# Reading an antibody interface with a DUF4440 domain-containing protein

The target, a DUF4440 domain-containing protein from Actinomycetes: MKDAWDRGDATAYAECFSPDAVYVIFVGTTYIGRRDITECHEALFAKFAKGTTMFLTVLDMRFHGPDTATVLTSGDAAKRAPRPGRGKVQTYTFHRGTDGWTCVSFQNTKRNVLMERTSFLFDRRFRPILQRAI

The starting binder, an antibody Fv with heavy and light variable domains: VH: EVQLVQSGAEVKKPGSSVKVSCKASGYSFNIYALSWVRQAPGQGLEWMGVILAILGYTNYAQKFQGRVTITADESTSTAYMELSSLRSEDTAVYYCARSLYFGSWVFGYWGQGTLVTVSS VL: NFMLTQPHSVSESPGKTVTISCTRSSGSIDSRNVQWYQQRPGSAPTTVIYEANKRPSGVPDRFSGSIDSSSNSASLTISGLKTEDEADYYCQSFDNSLNILVFGGGTKLTVL

Backbone model:
Amino acid sequence: MKDAWDRGDATAYAECFSPDAVYVIFVGTTYIGRRDITECHEALFAKFAKGTTMFLTVLDMRFHGPDTATVLTSGDAAKRAPRPGRGKVQTYTFHRGTDGWTCVSFQNTKRNVLMERTSFLFDRRFRPILQRAI
Amino acid sequence: EVQLVQSGAEVKKPGSSVKVSCKASGYSFNIYALSWVRQAPGQGLEWMGVILAILGYTNYAQKFQGRVTITADESTSTAYMELSSLRSEDTAVYYCARSLYFGSWVFGYWGQGTLVTVSS
Amino acid sequence: NFMLTQPHSVSESPGKTVTISCTRSSGSIDSRNVQWYQQRPGSAPTTVIYEANKRPSGVPDRFSGSIDSSSNSASLTISGLKTEDEADYYCQSFDNSLNILVFGGGTKLTVL
Repeated sequence: MKDAWDRGDATAYAECFSPDAVYVIFVGTTYIGRRDITECHEALFAKFAKGTTMFLTVLDMRFHGPDTATVLTSGDAAKRAPRPGRGKVQTYTFHRGTDGWTCVSFQNTKRNVLMERTSFLFDRRFRPILQRAI
Repeated sequence: EVQLVQSGAEVKKPGSSVKVSCKASGYSFNIYALSWVRQAPGQGLEWMGVILAILGYTNYAQKFQGRVTITADESTSTAYMELSSLRSEDTAVYYCARSLYFGSWVFGYWGQGTLVTVSS
Repeated sequence: NFMLTQPHSVSESPGKTVTISCTRSSGSIDSRNVQWYQQRPGSAPTTVIYEANKRPSGVPDRFSGSIDSSSNSASLTISGLKTEDEADYYCQSFDNSLNILVFGGGTKLTVL
């Protein structure tokens, strides 16, 4: 997946996804299927993502039976590694089909650090349990 | 039947490189994170880095950044760890280790270890 | 960015109980991210405790684990000590926000 992004290969990138995969980018646009994913990444790699590298950190992985996995990542496509706690957060759902494991659902969310910090000050129950002091 | 079988012992000169293999079987190789951990003689365990092949994700401990490269060949279910610019203090047993399940970094399965000796 | 500190060695007689500590130097210790491994001489490590207090299948219930948030530490407790428990023991933690994986320095358990 990362290798296809880094060389700007939209077809190879889209092949990491199932034929009917749901792909949601950080502004809310939803693409369905490999053709949609390929065409939008051809446009992206021609201009806005040209020369970028996919920087990922895996935050969590879970299996839901033998054939389904969810992965939580943080990261961004950039020319330089993003600062910690900045950028975007991604969810991936992988499913094992007849052709092996592919991503069937992807969602990318852009962090709003100021709004997040403000909400935590308003009510401490907005702070995730993993981020609370003991 | 999860198994991790590593390549054999190696003797290397200072300044050279070593590439250790770890062949996985009994599970879907690309979806599980696989780490490399080393242990110098009489010393503790030291994490070197991790690969999650399905994402193309790698991460290295700060100490090894710039000297270690972890790769995978999904077609053979084999991971590789290459350590460059070898020094005598790199003499150690090198282990590959797979997470137990569901994204914890619990090393539930370990290879048998590969002794790498760096001497002049 | 953090260290896990263990005592260098502990010893105790067969049938007794031993506790091995693991103290995190910075950031809060989290029960979901604490593991314990046993390593006998010449062998690869094996998991005896994961997620602070859980045992993998095949690990005897005389192995137990706990967290003490006030001292920012984890503990491995082995009751009813047997001579086969003589090994090196390592704690390990992973911080998802820092993306760092750390082993403790190890503790040699001697059963006298």

The site is a largely hydrophobic stretch of the target's strands. In the starting model, heavy CDR-H1 lies against target F63, A69, F94 and W101, while CDR-H2 covers target L56 to V58, M61, Y92, F94 and W101. CDR-H3 reaches target R62 and F63, and the light chain meets target T57 and L130.

All structures and changes in binding described here are predictions, not measurements. Binder residues are labelled heavy or light and numbered sequentially along each chain, without an antibody numbering scheme.

## CDR-H1 and CDR-H2 against the strands

Heavy G56W renders the binder far less potent in predicted binding than the starting design. Heavy G56 only grazes target K2, and the mutant cannot be placed reliably on the target. Glycine needs little room and allows backbone angles that other residues resist, so tryptophan may either crowd the site or distort the loop.

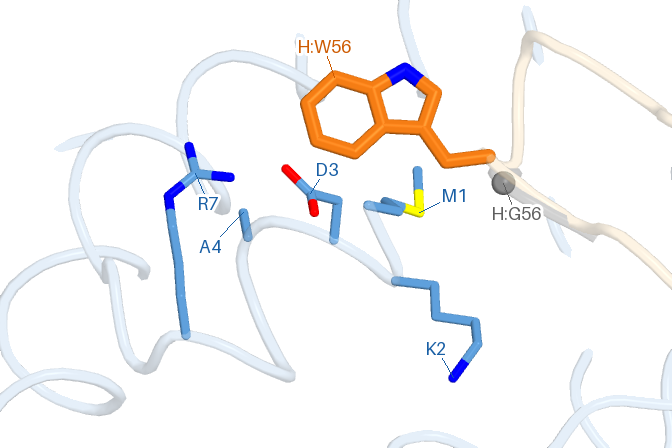
Heavy G56W near target M1, K2 and D3, with the old residue gray, the new side chain orange and target residues blue. Only one of the repeated predictions is pictured each time, with dashes for its possible hydrogen bonds; only those that persist from model to model count as bonds in the text.

For the heavy Y32F mutant, predicted binding stays about the same. Both rings rest against target F63, which suggests that the tyrosine hydroxyl contributes little to this contact. With no clear gain, the starting design remains the best so far.

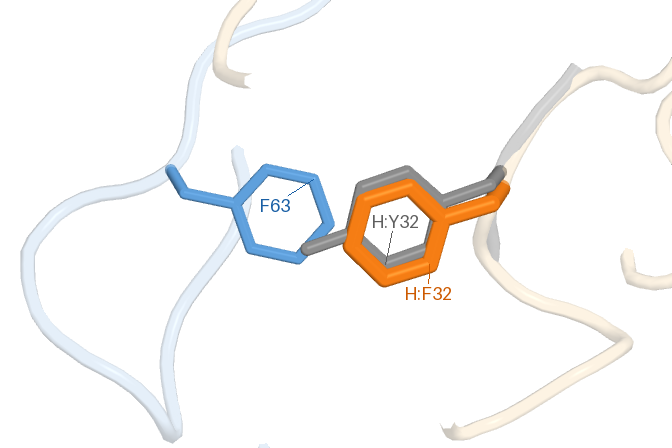
Heavy Y32F beside target F63.

I'd call heavy I54M a loser for predicted binding, by a wide margin. Heavy I54 sits against target F94 and W101, whereas the mutant has no dependable bound structure. Methionine is also hydrophobic, but it is longer and more flexible, so these rings may favor the compact shape of isoleucine. The edit is dropped.

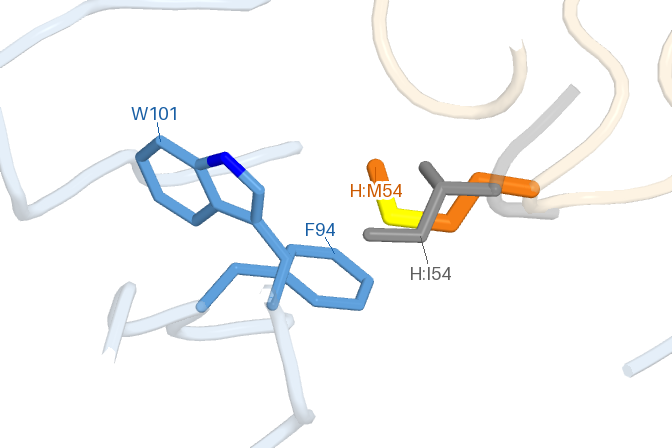
Heavy I54M beside target F94 and W101.

The heavy Y32V/Y57L mutant is predicted to lose much of its affinity and is set aside. Heavy Y32 meets target F63, and heavy Y57 lies along target L56, T57 and V58; where their replacements sit is uncertain. Exchanging broad rings for smaller aliphatic groups plausibly costs contact surface, although either edit could account for the loss.

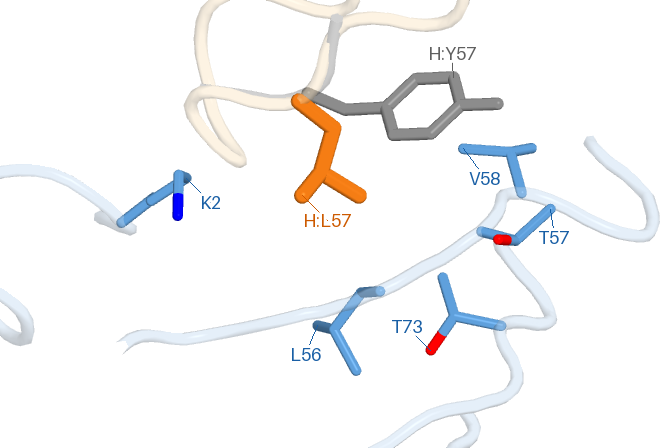
Heavy Y57L near target L56, T57 and V58.

## CDR-H2 and the surrounding loops

Heavy L55I/F102L leaves the binder far less potent in the model, with no trustworthy placement, and is not kept. Beforehand, heavy F102 in CDR-H3 leans on target R62 and F63. Heavy L55 nestles against target Y92 and F94 while its backbone hydrogen-bonds to that of target K2. Isoleucine branches closer to the backbone and might disturb this arrangement, but losing the heavy F102 ring could also matter.

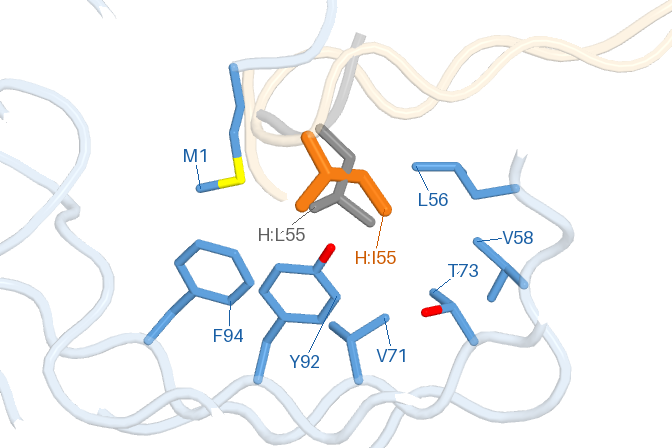
Heavy L55I among target M1, V71, Y92 and F94.

For heavy L52W/light N99Y, binding is expected to deteriorate sharply. Heavy L52 contacts target M61, and light N99 in CDR-L3 contacts target T57. Both edits add bulk where the surfaces already meet, so crowding is a reasonable guess, though the mutant's structure is too uncertain to show it. Neither edit carries forward.

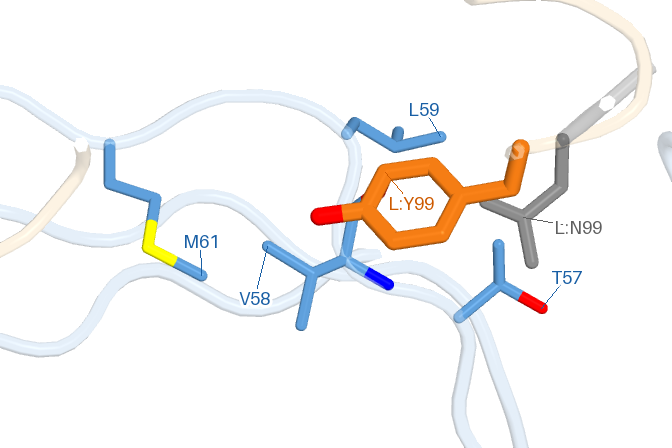
Light N99Y near target T57, V58, L59 and M61.

Heavy L52T/S104G is a loser for computed binding, again by a large margin, and is discarded. Heavy L52 rests on target M61, which heavy S104 only brushes, and the mutant finds no convincing fit. Threonine offers the methionine less hydrophobic surface, while glycine may loosen CDR-H3. Both a larger and a smaller residue have now fared poorly at heavy 52, hinting at a need for leucine's shape, but each came with another edit.

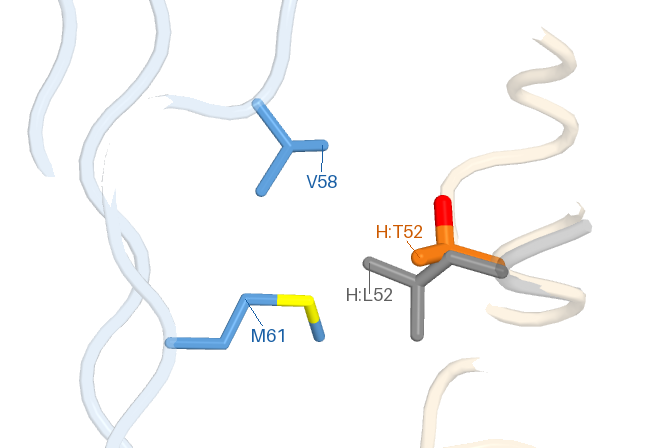
Heavy L52T beside target V58 and M61.

The heavy N30T/I54L mutant loses a great deal of predicted affinity, so the starting design stands. Heavy N30 skims target W101, and heavy I54 engages both target F94 and W101; the new contacts cannot be assigned. Leucine matches isoleucine in size but branches differently. Together with heavy I54M, this suggests that shape matters here, although heavy N30T may contribute.

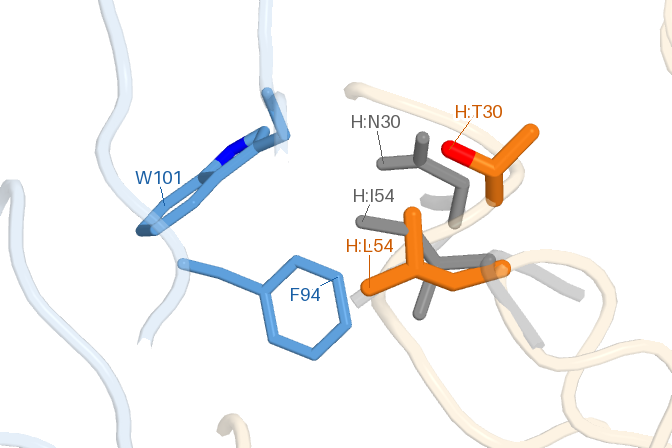
Heavy N30T/I54L beside target F94 and W101.

## CDR-H3 and CDR-H2 at the aromatic patches

Heavy Y101D renders the binder more potent in predicted binding and gives the best design so far. Heavy Y101 has no lasting contact with the target, whereas the aspartate lightly touches target R62 and F63. A negative charge near the arginine may help, as may removing a bulky, unengaged ring, but no salt bridge is established. The edit carries forward.

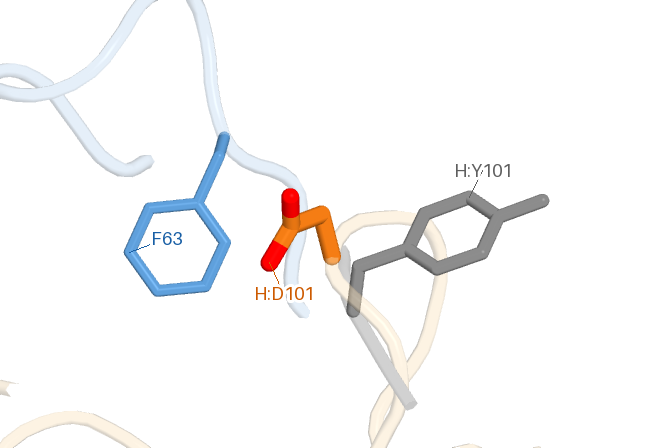
Heavy Y101D beside target F63.

With heavy L55V added to that design, modelled binding deteriorates greatly. The leucine lies against target Y92 and F94, and the valine mutant has no reliable placement. This single edit shows that heavy 55 is sensitive in its own right. Valine is shorter and, like isoleucine, branches at the beta carbon, so both may fit these rings poorly. Leucine stays.

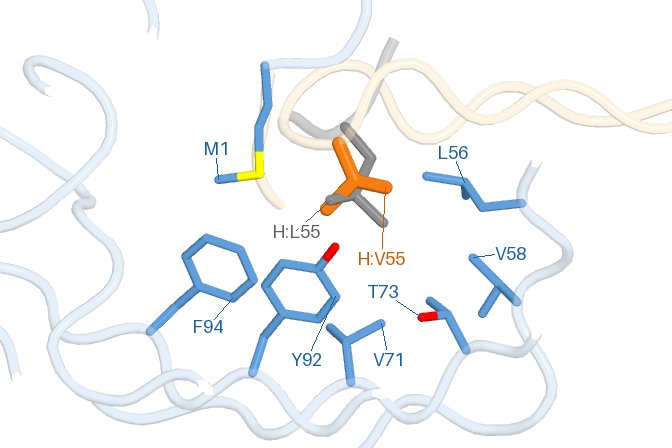
Heavy L55V among target M1, V71, Y92 and F94.

I'd call heavy F102L/W105L a decided loser, with far weaker predicted binding. In the best design so far, heavy F102 only grazes target M61 and R62, and heavy W105 skims target V58 and L59. Such light contacts do not explain the loss, and the mutant's placement is uncertain. One or both rings might support the shape of CDR-H3; both are retained.

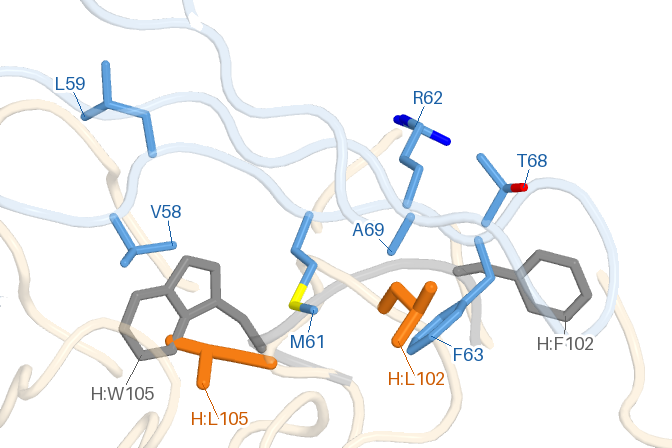
Heavy F102L/W105L, laid onto the earlier design's pose, near target V58, L59, M61 and R62.

## Around the target strand from V58 to M61

The heavy A33L/light N96Y mutant gains a great deal of predicted affinity and becomes the best design so far, retaining heavy Y101D. Heavy A33 makes no persistent contact, while leucine just reaches target V58. Light N96 sits against target L59, which the tyrosine touches more lightly. These modest changes do not account for so large a gain. Leucine may fill spare room near the strand, but neither edit can be credited alone.

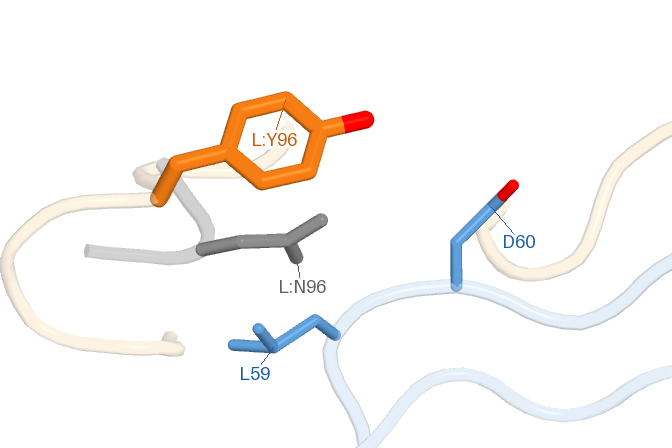
Light N96Y beside target L59 and D60.

Heavy L52I/L55V is predicted to render this binder far less potent and is dropped. Heavy L52 meets target M61, while heavy L55 contacts target M1, Y92 and F94 and makes its backbone hydrogen bond with target K2. The mutant yields no credible complex. Both edits introduce beta branching, and since heavy L55V was harmful alone, the loss says little about heavy L52I.

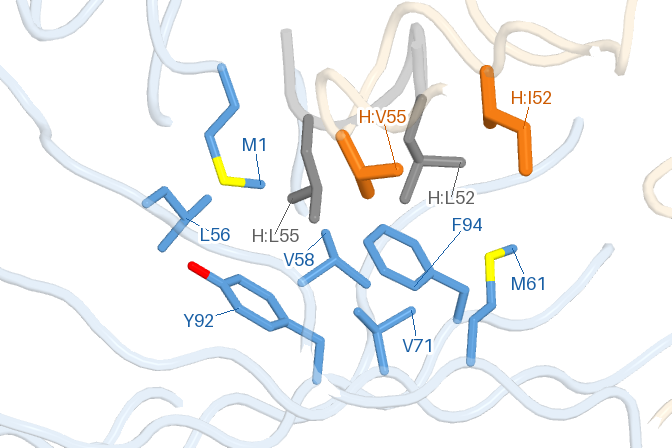
Heavy L52I/L55V among target M1, M61, Y92 and F94.

For the light F94M mutant, computed binding persists essentially unchanged. Neither side chain at this CDR-L3 position holds a steady contact with the target, which probably explains why the hydrophobic swap is tolerated. The best design so far keeps light F94.

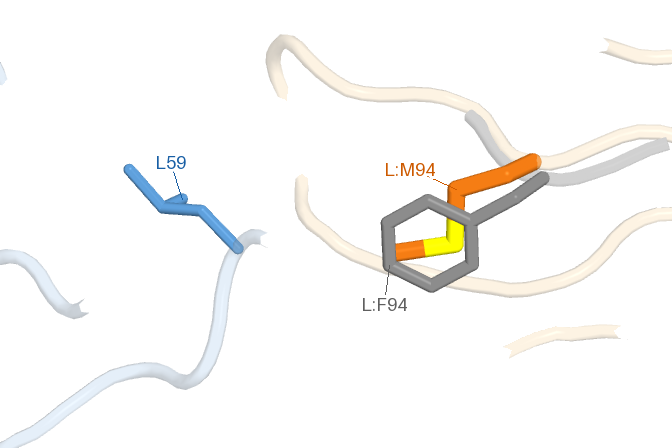
Light F94M with target L59.

## The whole interface

The overall best design combines heavy A33L/Y101D with light N96Y and is predicted to bind far better than the start.

Its sequence: VH: EVQLVQSGAEVKKPGSSVKVSCKASGYSFNIYLLSWVRQAPGQGLEWMGVILAILGYTNYAQKFQGRVTITADESTSTAYMELSSLRSEDTAVYYCARSLDFGSWVFGYWGQGTLVTVSS VL: NFMLTQPHSVSESPGKTVTISCTRSSGSIDSRNVQWYQQRPGSAPTTVIYEANKRPSGVPDRFSGSIDSSSNSASLTISGLKTEDEADYYCQSFDYSLNILVFGGGTKLTVL

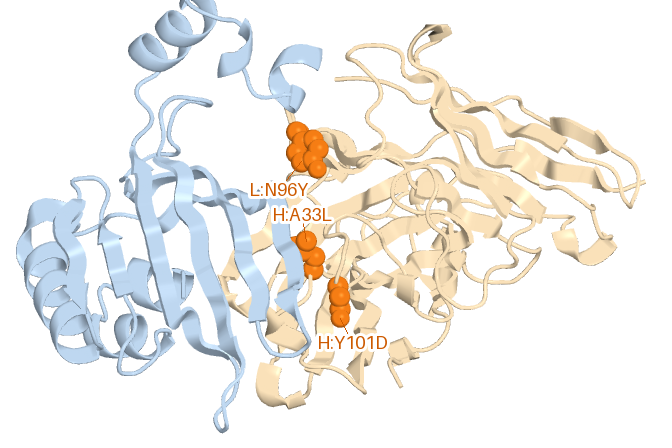
The final complex, with the target pale blue, the binder pale orange and the side chains of heavy A33L/Y101D and light N96Y as orange spheres.

In this confidently modelled complex, the heavy chain carries most of the interface. Heavy I31 and I54 share target F94 and W101, heavy L55 meets target M1, Y92 and F94, and heavy L52 covers target M61. Heavy Y32 and D101 lie against target F63, and heavy Y57 spans target L56 to V58. Hydrogen bonds join heavy S28 to target R96 and W101, heavy S104 to target D60, and the backbones of heavy L55 and target K2.

The predictions favor closely fitted hydrophobic side chains, especially isoleucine at heavy 54 and leucine at heavy 55, with glycine kept at heavy 56. They accept tyrosine or phenylalanine at heavy 32, prefer aspartate to tyrosine at heavy 101, and favor heavy L33 together with light Y96. Paired edits give more tentative support for keeping heavy L52 and the rings at heavy 57, 102 and 105. Above all, the predictions argue against adding bulk at heavy 56 or changing the branching at heavy 54 and 55, however conservative the substitution looks.